Biochemist: The target is the serine/threonine-protein kinase HipA from Chitinophaga.

Target sequence: MYTSGNVYYNRQLAGVIAATTNGYTFTYDAAYLRHPQALPVSLTLPLTEGAYFSQQLFPFFDGLIPEGWLLDIAAKRWGLKTYDRFALLLHTCQDAIGAVSIIPHSSMS

Starting antibody Fv, numbered sequentially along each chain: VH: QVQLQESGAEVMKPGASVKISCKATGYVFELNPIEWVKQRPGHGLEWIGEIQPEDGETYYNEKFKGKATFTADTSSNTAYMQLSSLTSEDSAVYYCARVSFNASYWGQGTTLTVSS VL: DIELTQSPATLSVTPGDSVSLSCRASQSVKSLLHWYQQKSHESPRLLIKYATKLMSGIPSRFSGSGSGTDFTLSINSVETEDFGMYFCQQESEEESTFGGGTKLEIK

The predicted pose of the binder on its target:
């Protein structure tokens, strides 16, 4: 079971999205933040040090998940509930969606 | 980079069985279905079926039930297709393909020749 | 079983022509229709997923349209590397099927 994912922007490691007991965190990679040409993964997640927190999956990441009838197809394909947004994110976004891809990270749990 | 490397060409006699392998690299193998596709010379593509490596769930084209059997080994990131009771109709190129919502990657194909 | 009928079976064109390839499903597949190119001695290459989604790395001269039962792959200004076989695939039910293919060849 995966509880985090490495977030790549234009094939560079940009940060980590993780599920926690109380919600989700997103943290930019320290090396990524030092790149002079670094771009935020979203205008809603400006470049900053430290972790973002949200009780719900961040809108940017939630928006990468297929919607409508495509959501039903994706959920059925992996035996997932349509409300399990983080599991859907990790199963559906491993290949780039525009500039972004998310690679599941081995869990410590 | 995502790569699917299939086992080499096979020459088999009628009635035998063969096991074709598909080794995956460059992605999280257990989270992505593997599809198997048959192509006879001068013919189109035939979907054989798929396996989800995470739980071993399989789906077969009805035409290939009893002919093809899928397995997956998540410790070696390798999917397998066994073809049984071979006949000349089984002579074809067999592809494995990685199923993704946003991309598709194909093995190089395994040529199977069944001749007496 | 959902049958996919591709037409024409063969399409002979000169580089620079614009063409449309047809795929018709025996029943609705909604938008779960994909297009592949296969050149001689190569594995299939995904061009279009879900009727209209152009895959990364595929030239913008390729486009897909349609839903339900009628689907079209369009190539604007065919280039010499575009000659080969084109297949449609559906995945709307537990089984997937492919069309019989269209051969795009030089006139």
């Amino acid at each position: 079971m995966y509880t985090s994912g490495n977030v790549y922007y234009n094939r560079q490691l940009a940060g980590v999205i993780a599920a926690t007991t109380n919600g989700y965190t997103f943290t930019y990679d320290a090396a990524y933040l030092r790149h002079p040409q670094a771009l935020p993964v979203s205008l809603t997640l400006p470049l900053t040090e430290g972790a973002y927190f949200s009780q719900q999956l961040f809108p940017f990441f939630d928006g990468l998940i297929p919607e409508g009838w495509l959501l039903d197809i994706a959920a059925k394909r992996w035996g997932l509930k349509t409300y399990d947004r983080f599991a859907l994110l990790l199963h559906t976004c491993q290949d780039a969606i525009g500039a972004v891809s998310i690679i599941p990270h081995s869990s410590m749990s | 980079q995502v790569q699917l490397q299939e086992s080499g060409a096979e020459v088999m006699k009628p009635g035998a069985s063969v096991k074709i392998s598909c080794k995956a690299t460059g992605y999280v193998f257990e989270l992505n279905p593997i599809e198997w596709v048959k192509q006879r010379p001068g013919h189109g593509l035939e979907w054989i079926g798929e396996i989800q490596p995470e739980d071993g769930e399989t789906y077969y084209n009805e035409k290939f039930k009893g002919k093809a059997t899928f397995t997956a080994d998540t410790s070696s990131n390798t999917a397998y297709m066994q073809l049984s009771s071979l006949t000349s109709e089984d002579s074809a190129v067999y592809y494995c393909a990685r199923v993704s919502f946003n991309a598709s990657y194909w093995g190089q194909g395994t040529t199977l020749t069944v001749s007496s | 079983d959902i049958e996919l009928t591709q037409s024409p079976a063969t399409l002979s064109v000169t580089p620079g022509d614009s063409v449309s390839l047809s795929c018709r499903a025996s029943q609705s597949v909604k938008s779960l229709l994909h297009w592949y190119q296969q050149k001689s001695h190569e594995s299939p290459r995904l061009l279009i997923k879900y009727a209209t989604k152009l895959m990364s790395g595929i030239p913008s001269r390729f486009s897909g349209s349609g839903s339900g039962t009628d689907f079209t792959l369009s190539i604007n200004s065919v280039e010499t590397e575009d000659f080969g076989m084109y297949f449609c695939q559906q995945e709307s039910e537990e089984e997937s099927t492919f069309g019989g293919g269209t051969k795009l060849e030089i006139k």

Structural biologist: The structures are predictions, and every binding outcome is computed from them rather than measured.

Biochemist: With H: and L: marking the antibody chains and target residues unprefixed, what does H:Gln52→Arg do?

Structural biologist: The CDR-H2 glutamine only grazes Trp78. Predicted affinity increases sharply, and this variant becomes the template. Arginine lies against Trp78 and hydrogen-bonds to the Arg77 backbone, probably thanks to its longer reach.

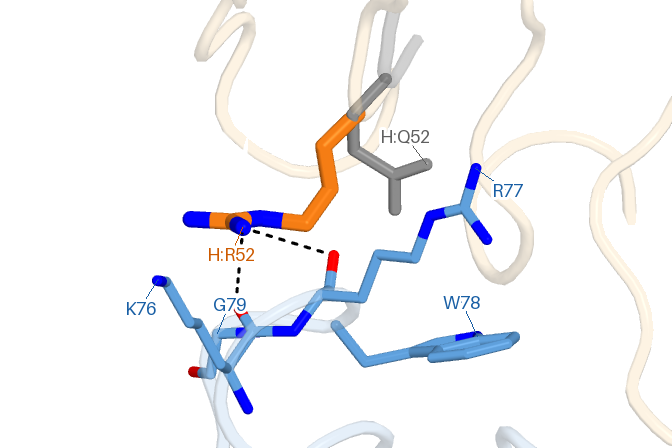
H:Gln52→Arg near Arg77 and Trp78, with the old side chain gray, the new one orange and target residues blue. Throughout, dashed lines are the polar contacts of just the one model drawn; only those that persist from model to model count as bonds in the text.

Biochemist: What about H:Val28→Phe, in CDR-H1?

Structural biologist: Valine touches Tyr2, Gln94 and Pro104, and its backbone hydrogen-bonds to Gln94. The predicted effect is strongly negative. Phenylalanine reaches Ser106 but loses Gln94 entirely, suggesting that the ring displaces the loop.

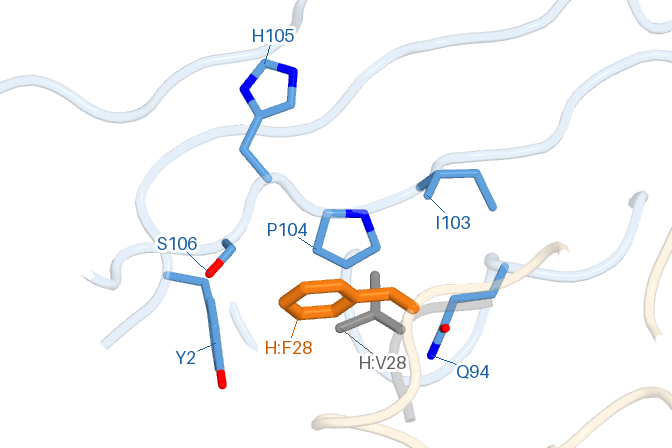
H:Val28→Phe with Tyr2, Gln94, Pro104 and Ser106.

Biochemist: And H:Ser100→Thr/H:Tyr105→His, in CDR-H3?

Structural biologist: Serine hydrogen-bonds to Asp95, which tyrosine just brushes. Predicted affinity increases, so both edits enter the template. Their own contacts are unchanged, but backbone-mediated hydrogen bonds appear from H:Asn32 to His91 and H:Val99 to Arg77, while L:Glu91 loses its salt bridge to Arg77. The loops may settle differently; neither edit can be credited alone.

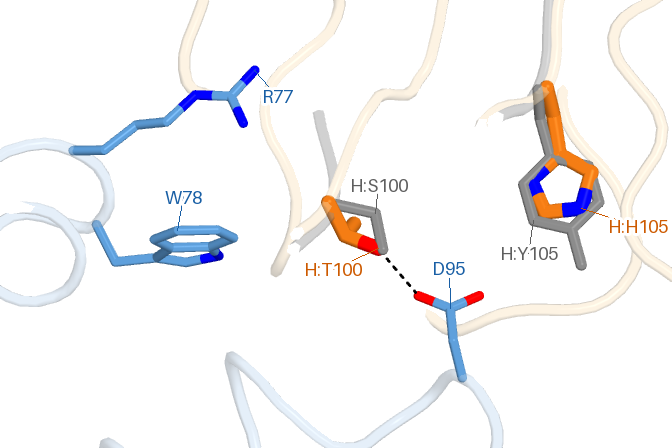
H:Ser100→Thr/H:Tyr105→His with Arg77, Trp78 and Asp95.

Biochemist: How does H:Asn32→Ser/H:Val99→Ile fare?

Structural biologist: Asparagine hydrogen-bonds to Gln94 and the His91 backbone, and valine's backbone bonds to Arg77. The predicted effect is about neutral, and the template stays. Isoleucine keeps the backbone bond, while serine merely skims Trp78, so asparagine's bonds may be dispensable.

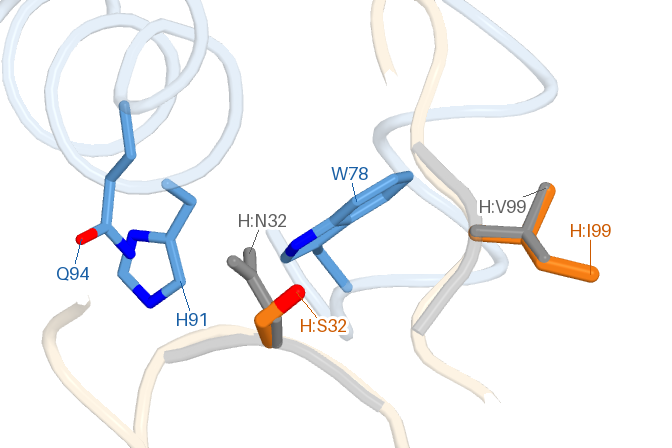
H:Asn32→Ser/H:Val99→Ile with Trp78, His91 and Gln94.

Biochemist: What if the pairing is H:Tyr27→Ile/H:Asn32→Ser?

Structural biologist: Tyrosine rests against Gln94, and asparagine has those same bonds. Here the predicted effect is positive, and both edits are carried forward. Isoleucine hardly meets Gln94, but serine now hydrogen-bonds to it. H:Arg52 gains a bond to the Lys76 backbone, and H:Glu54 contacts His91. The benefit may come from repositioned loops, with each edit's share unresolved.

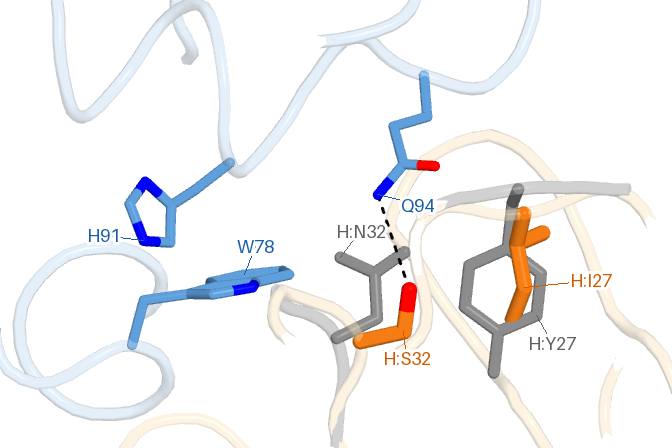
H:Tyr27→Ile/H:Asn32→Ser with Trp78, His91 and Gln94.

Biochemist: On the light chain, what does L:Tyr50→Val do?

Structural biologist: This CDR-L2 tyrosine covers the helical residues Trp69 and Leu70. Predicted affinity decreases. Valine retains only Leu70, and H:Phe101 loses Ile73. A broad ring probably spans this hydrophobic surface better.

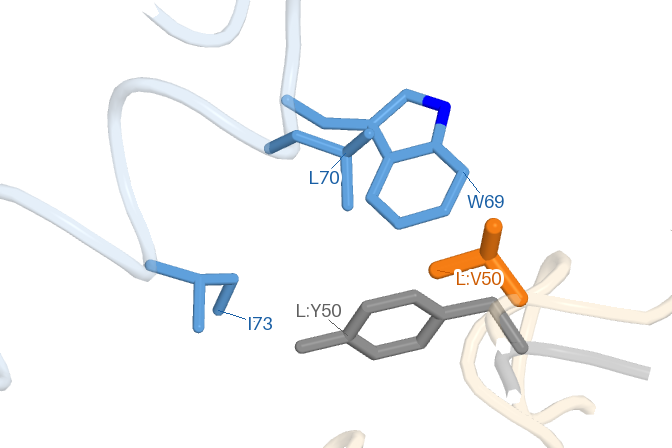
L:Tyr50→Val with Trp69, Leu70 and Ile73.

Biochemist: And H:Val28→Ser/H:Val99→Thr?

Structural biologist: The first valine sits among Tyr2, Gln94 and Pro104; the second bonds to Arg77 through its backbone. There is a large decrease in predicted affinity. Both residues keep their backbone bonds, but serine loses Tyr2, and the H:Arg52–Lys76 and H:Glu54–His91 contacts disappear. Reduced nonpolar contact could be responsible, though either edit may contribute.

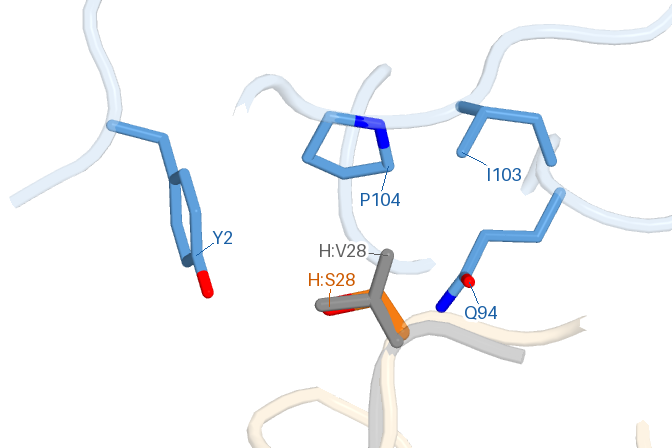
H:Val28→Ser with Tyr2, Gln94 and Pro104.

Biochemist: What happens with H:Ile27→Pro?

Structural biologist: Isoleucine has only a glancing contact with Gln94, yet the predicted effect is strongly negative. Proline meets Ile103, while neighboring H:Val28 loses Tyr2 and its backbone bond to Gln94. Proline's constrained backbone likely reshapes CDR-H1, and new CDR-H3 contacts do not compensate.

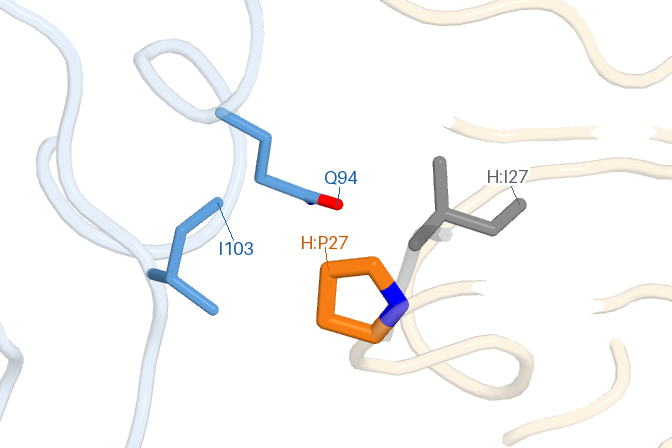
H:Ile27→Pro with Gln94 and Ile103.

Biochemist: Further along that loop, H:Leu31→Gln?

Structural biologist: Leucine nestles among Tyr2, His91 and Pro104, with a backbone hydrogen bond to Trp78. Predicted affinity decreases steeply. The variant cannot be placed reliably on the target, so its contacts are unknown. A polar amide plausibly suits this ring-lined site poorly.

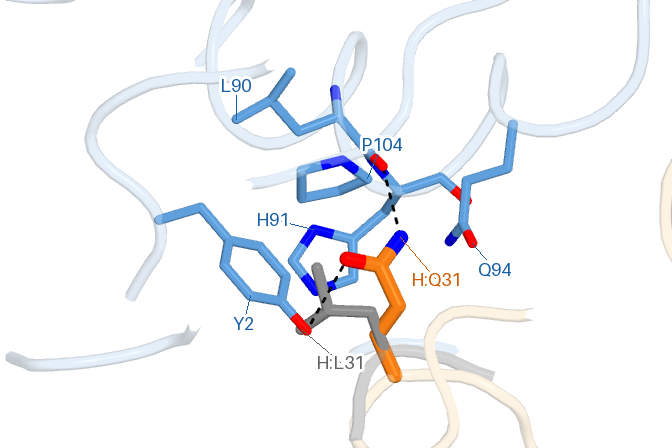
H:Leu31→Gln with Tyr2, His91 and Pro104.

Biochemist: What comes of H:Pro33→Gly/H:Phe101→Leu?

Structural biologist: Proline leans on Arg77 and Trp78, while the CDR-H3 phenylalanine contacts Pro66, Leu70, Ile73, Ala74 and Trp78. The pair has a large negative predicted effect. Glycine scarcely reaches Trp78, and leucine keeps only Pro66 and Leu70. Arg77 loses its salt bridge with H:Glu35 and lies near the like-charged H:Arg52. Both smaller residues probably leave gaps.

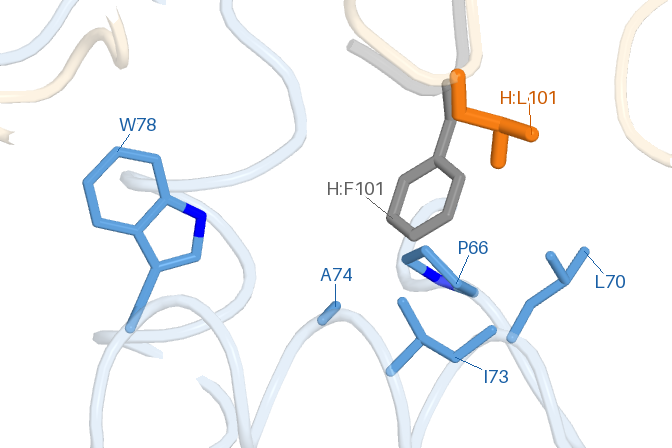
H:Phe101→Leu with Pro66, Leu70, Ile73, Ala74 and Trp78.

Biochemist: And H:Phe101→Met/H:Asn102→Tyr?

Structural biologist: Phenylalanine fills that hydrophobic patch, while asparagine lightly touches Thr92, Asp95, Ala96 and Ile97. Predicted affinity again decreases greatly. Tyrosine contacts Ile97, but methionine, like leucine, holds only Pro66 and Leu70. That suggests the aromatic ring matters, although neither replacement occurs alone.

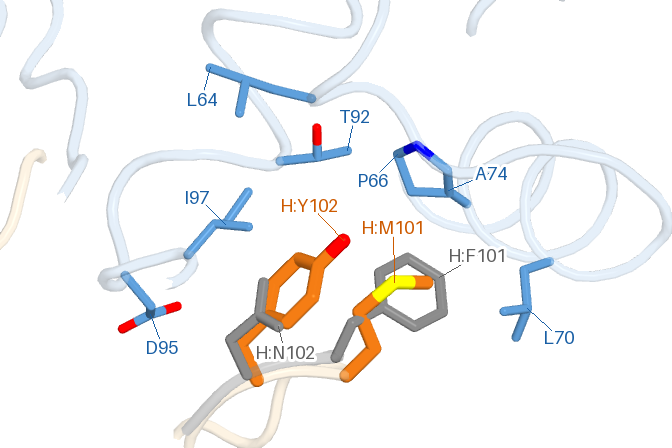
H:Phe101→Met/H:Asn102→Tyr with Pro66, Leu70, Ala74 and Ile97.

Biochemist: What does H:Val28→Pro/L:Tyr50→Gly give?

Structural biologist: Valine engages Tyr2, Gln94 and Pro104, and tyrosine engages Trp69 and Leu70. The predicted effect is heavily negative, and the binding geometry is too uncertain to read. Proline lacks a backbone NH and glycine a side chain, so both sites may suffer.

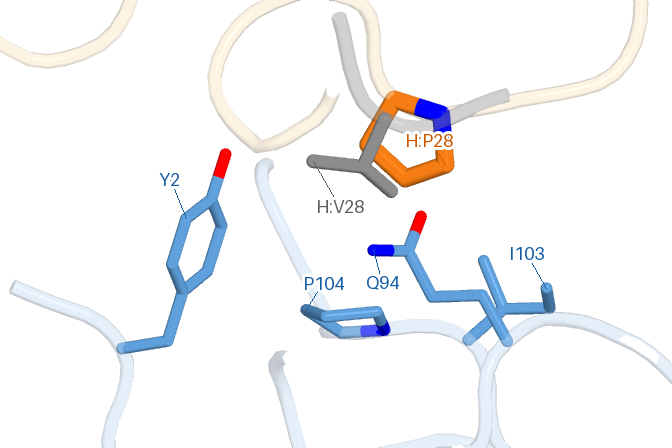
H:Val28→Pro with Tyr2, Gln94 and Pro104.

Biochemist: How about H:Glu50→Asp/H:Asn102→Ile?

Structural biologist: The CDR-H2 glutamate forms a salt bridge with Arg77; asparagine sits loosely by Asp95 and Ile97. Predicted affinity decreases. Isoleucine contacts both of those, but aspartate makes no lasting contact. It may be too short to reach Arg77, though the edits cannot be separated.

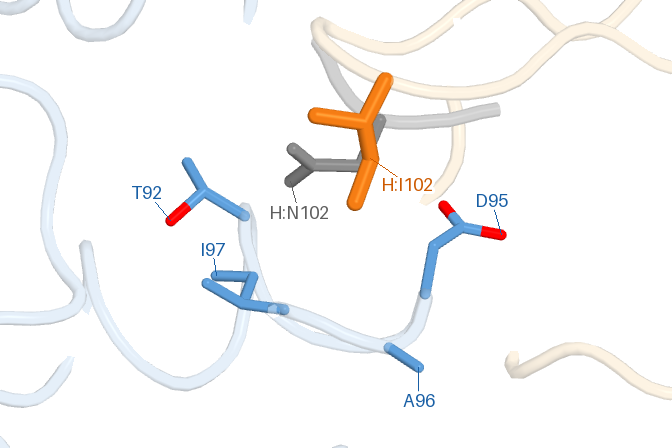
H:Asn102→Ile with Thr92, Asp95, Ala96 and Ile97.

Biochemist: What about H:Leu31→Trp/H:Pro33→Phe?

Structural biologist: Leucine occupies the Tyr2, His91 and Pro104 site, and proline adjoins Arg77 and Trp78. The result is a marked decrease in predicted affinity. Phenylalanine keeps proline's partners, and tryptophan adds Leu90 and hydrogen bonds to His91 and Gln94. However, the backbone bond to Trp78 goes, as do the H:Ser32–Gln94, H:Glu35–Arg77 and H:Arg52–Lys76 links. The combined bulk probably pushes neighbors out of position.

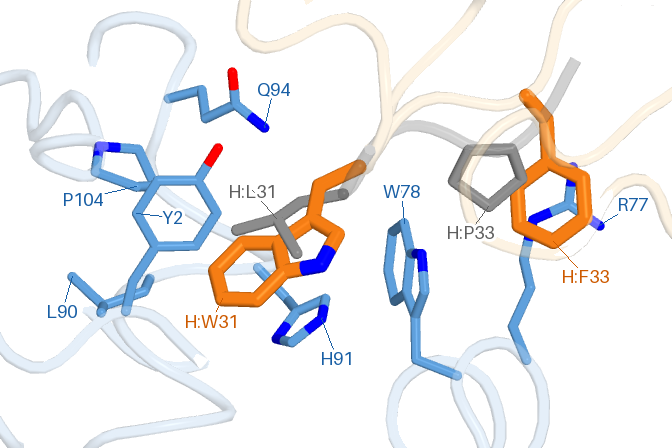
H:Leu31→Trp/H:Pro33→Phe with Tyr2, Arg77, Trp78, His91 and Pro104.

Biochemist: And H:Leu31→Met/H:Arg98→Leu?

Structural biologist: Leucine sits in that same site, and the CDR-H3 arginine forms a salt bridge with Asp95. The predicted effect is strongly negative. Methionine preserves leucine's contacts and adds Leu90, whereas H:Leu98 has no stable partner, and the H:Ser32–Gln94 and H:Val99–Arg77 bonds vanish. Losing the charge pair is a likely cause, but methionine may contribute.

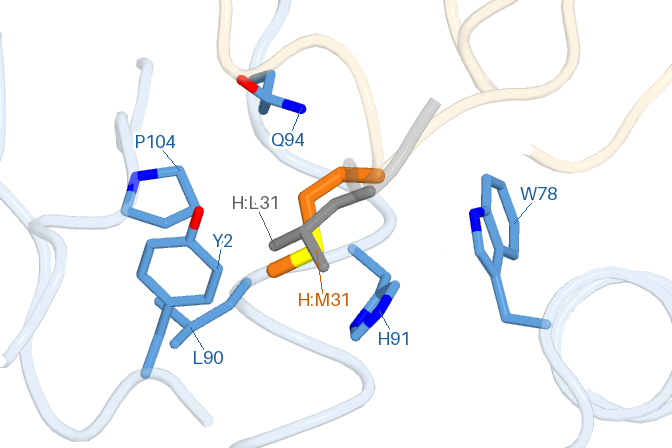
H:Leu31→Met with Tyr2, Trp78, Leu90, His91 and Pro104.

Biochemist: Which design is best overall?

Structural biologist: The template carrying H:Tyr27→Ile/H:Asn32→Ser/H:Gln52→Arg/H:Ser100→Thr/H:Tyr105→His. Its predicted affinity is far above the starting design's, and its interface is modelled with confidence.

Its sequence is: VH: QVQLQESGAEVMKPGASVKISCKATGIVFELSPIEWVKQRPGHGLEWIGEIRPEDGETYYNEKFKGKATFTADTSSNTAYMQLSSLTSEDSAVYYCARVTFNASHWGQGTTLTVSS VL: DIELTQSPATLSVTPGDSVSLSCRASQSVKSLLHWYQQKSHESPRLLIKYATKLMSGIPSRFSGSGSGTDFTLSINSVETEDFGMYFCQQESEEESTFGGGTKLEIK

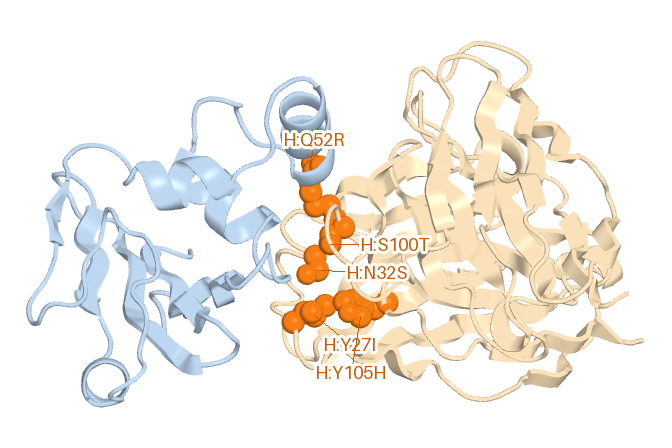
The final complex, with the target pale blue, the binder pale orange and side chains that differ from the start as orange spheres.

Biochemist: What does this target want from a binder?

Structural biologist: The predictions favor aromatic rings against the helix around Leu70, supplied by H:Phe101 and L:Tyr50, and modest aliphatic side chains near Tyr2 and Pro104, supplied by H:Val28 and H:Leu31. Around Arg77 and Trp78, they favor compact H:Pro33, long H:Arg52 reaching the target backbone, and H:Glu35 and H:Glu50 pairing with Arg77. Asp95 suits the positive charge of H:Arg98 and a hydroxyl at H:100, while H:Ser32 bonds to Gln94.

They disfavor proline at H:27, bulk at H:28, a polar amide at H:31 and a small residue at L:50. Less certainly, since the evidence comes from paired edits, they disfavor replacing H:Phe101 or H:Pro33, or breaking the H:Glu50 and H:Arg98 salt bridges. Extra contacts at one position are not predicted to help when neighbors lose theirs.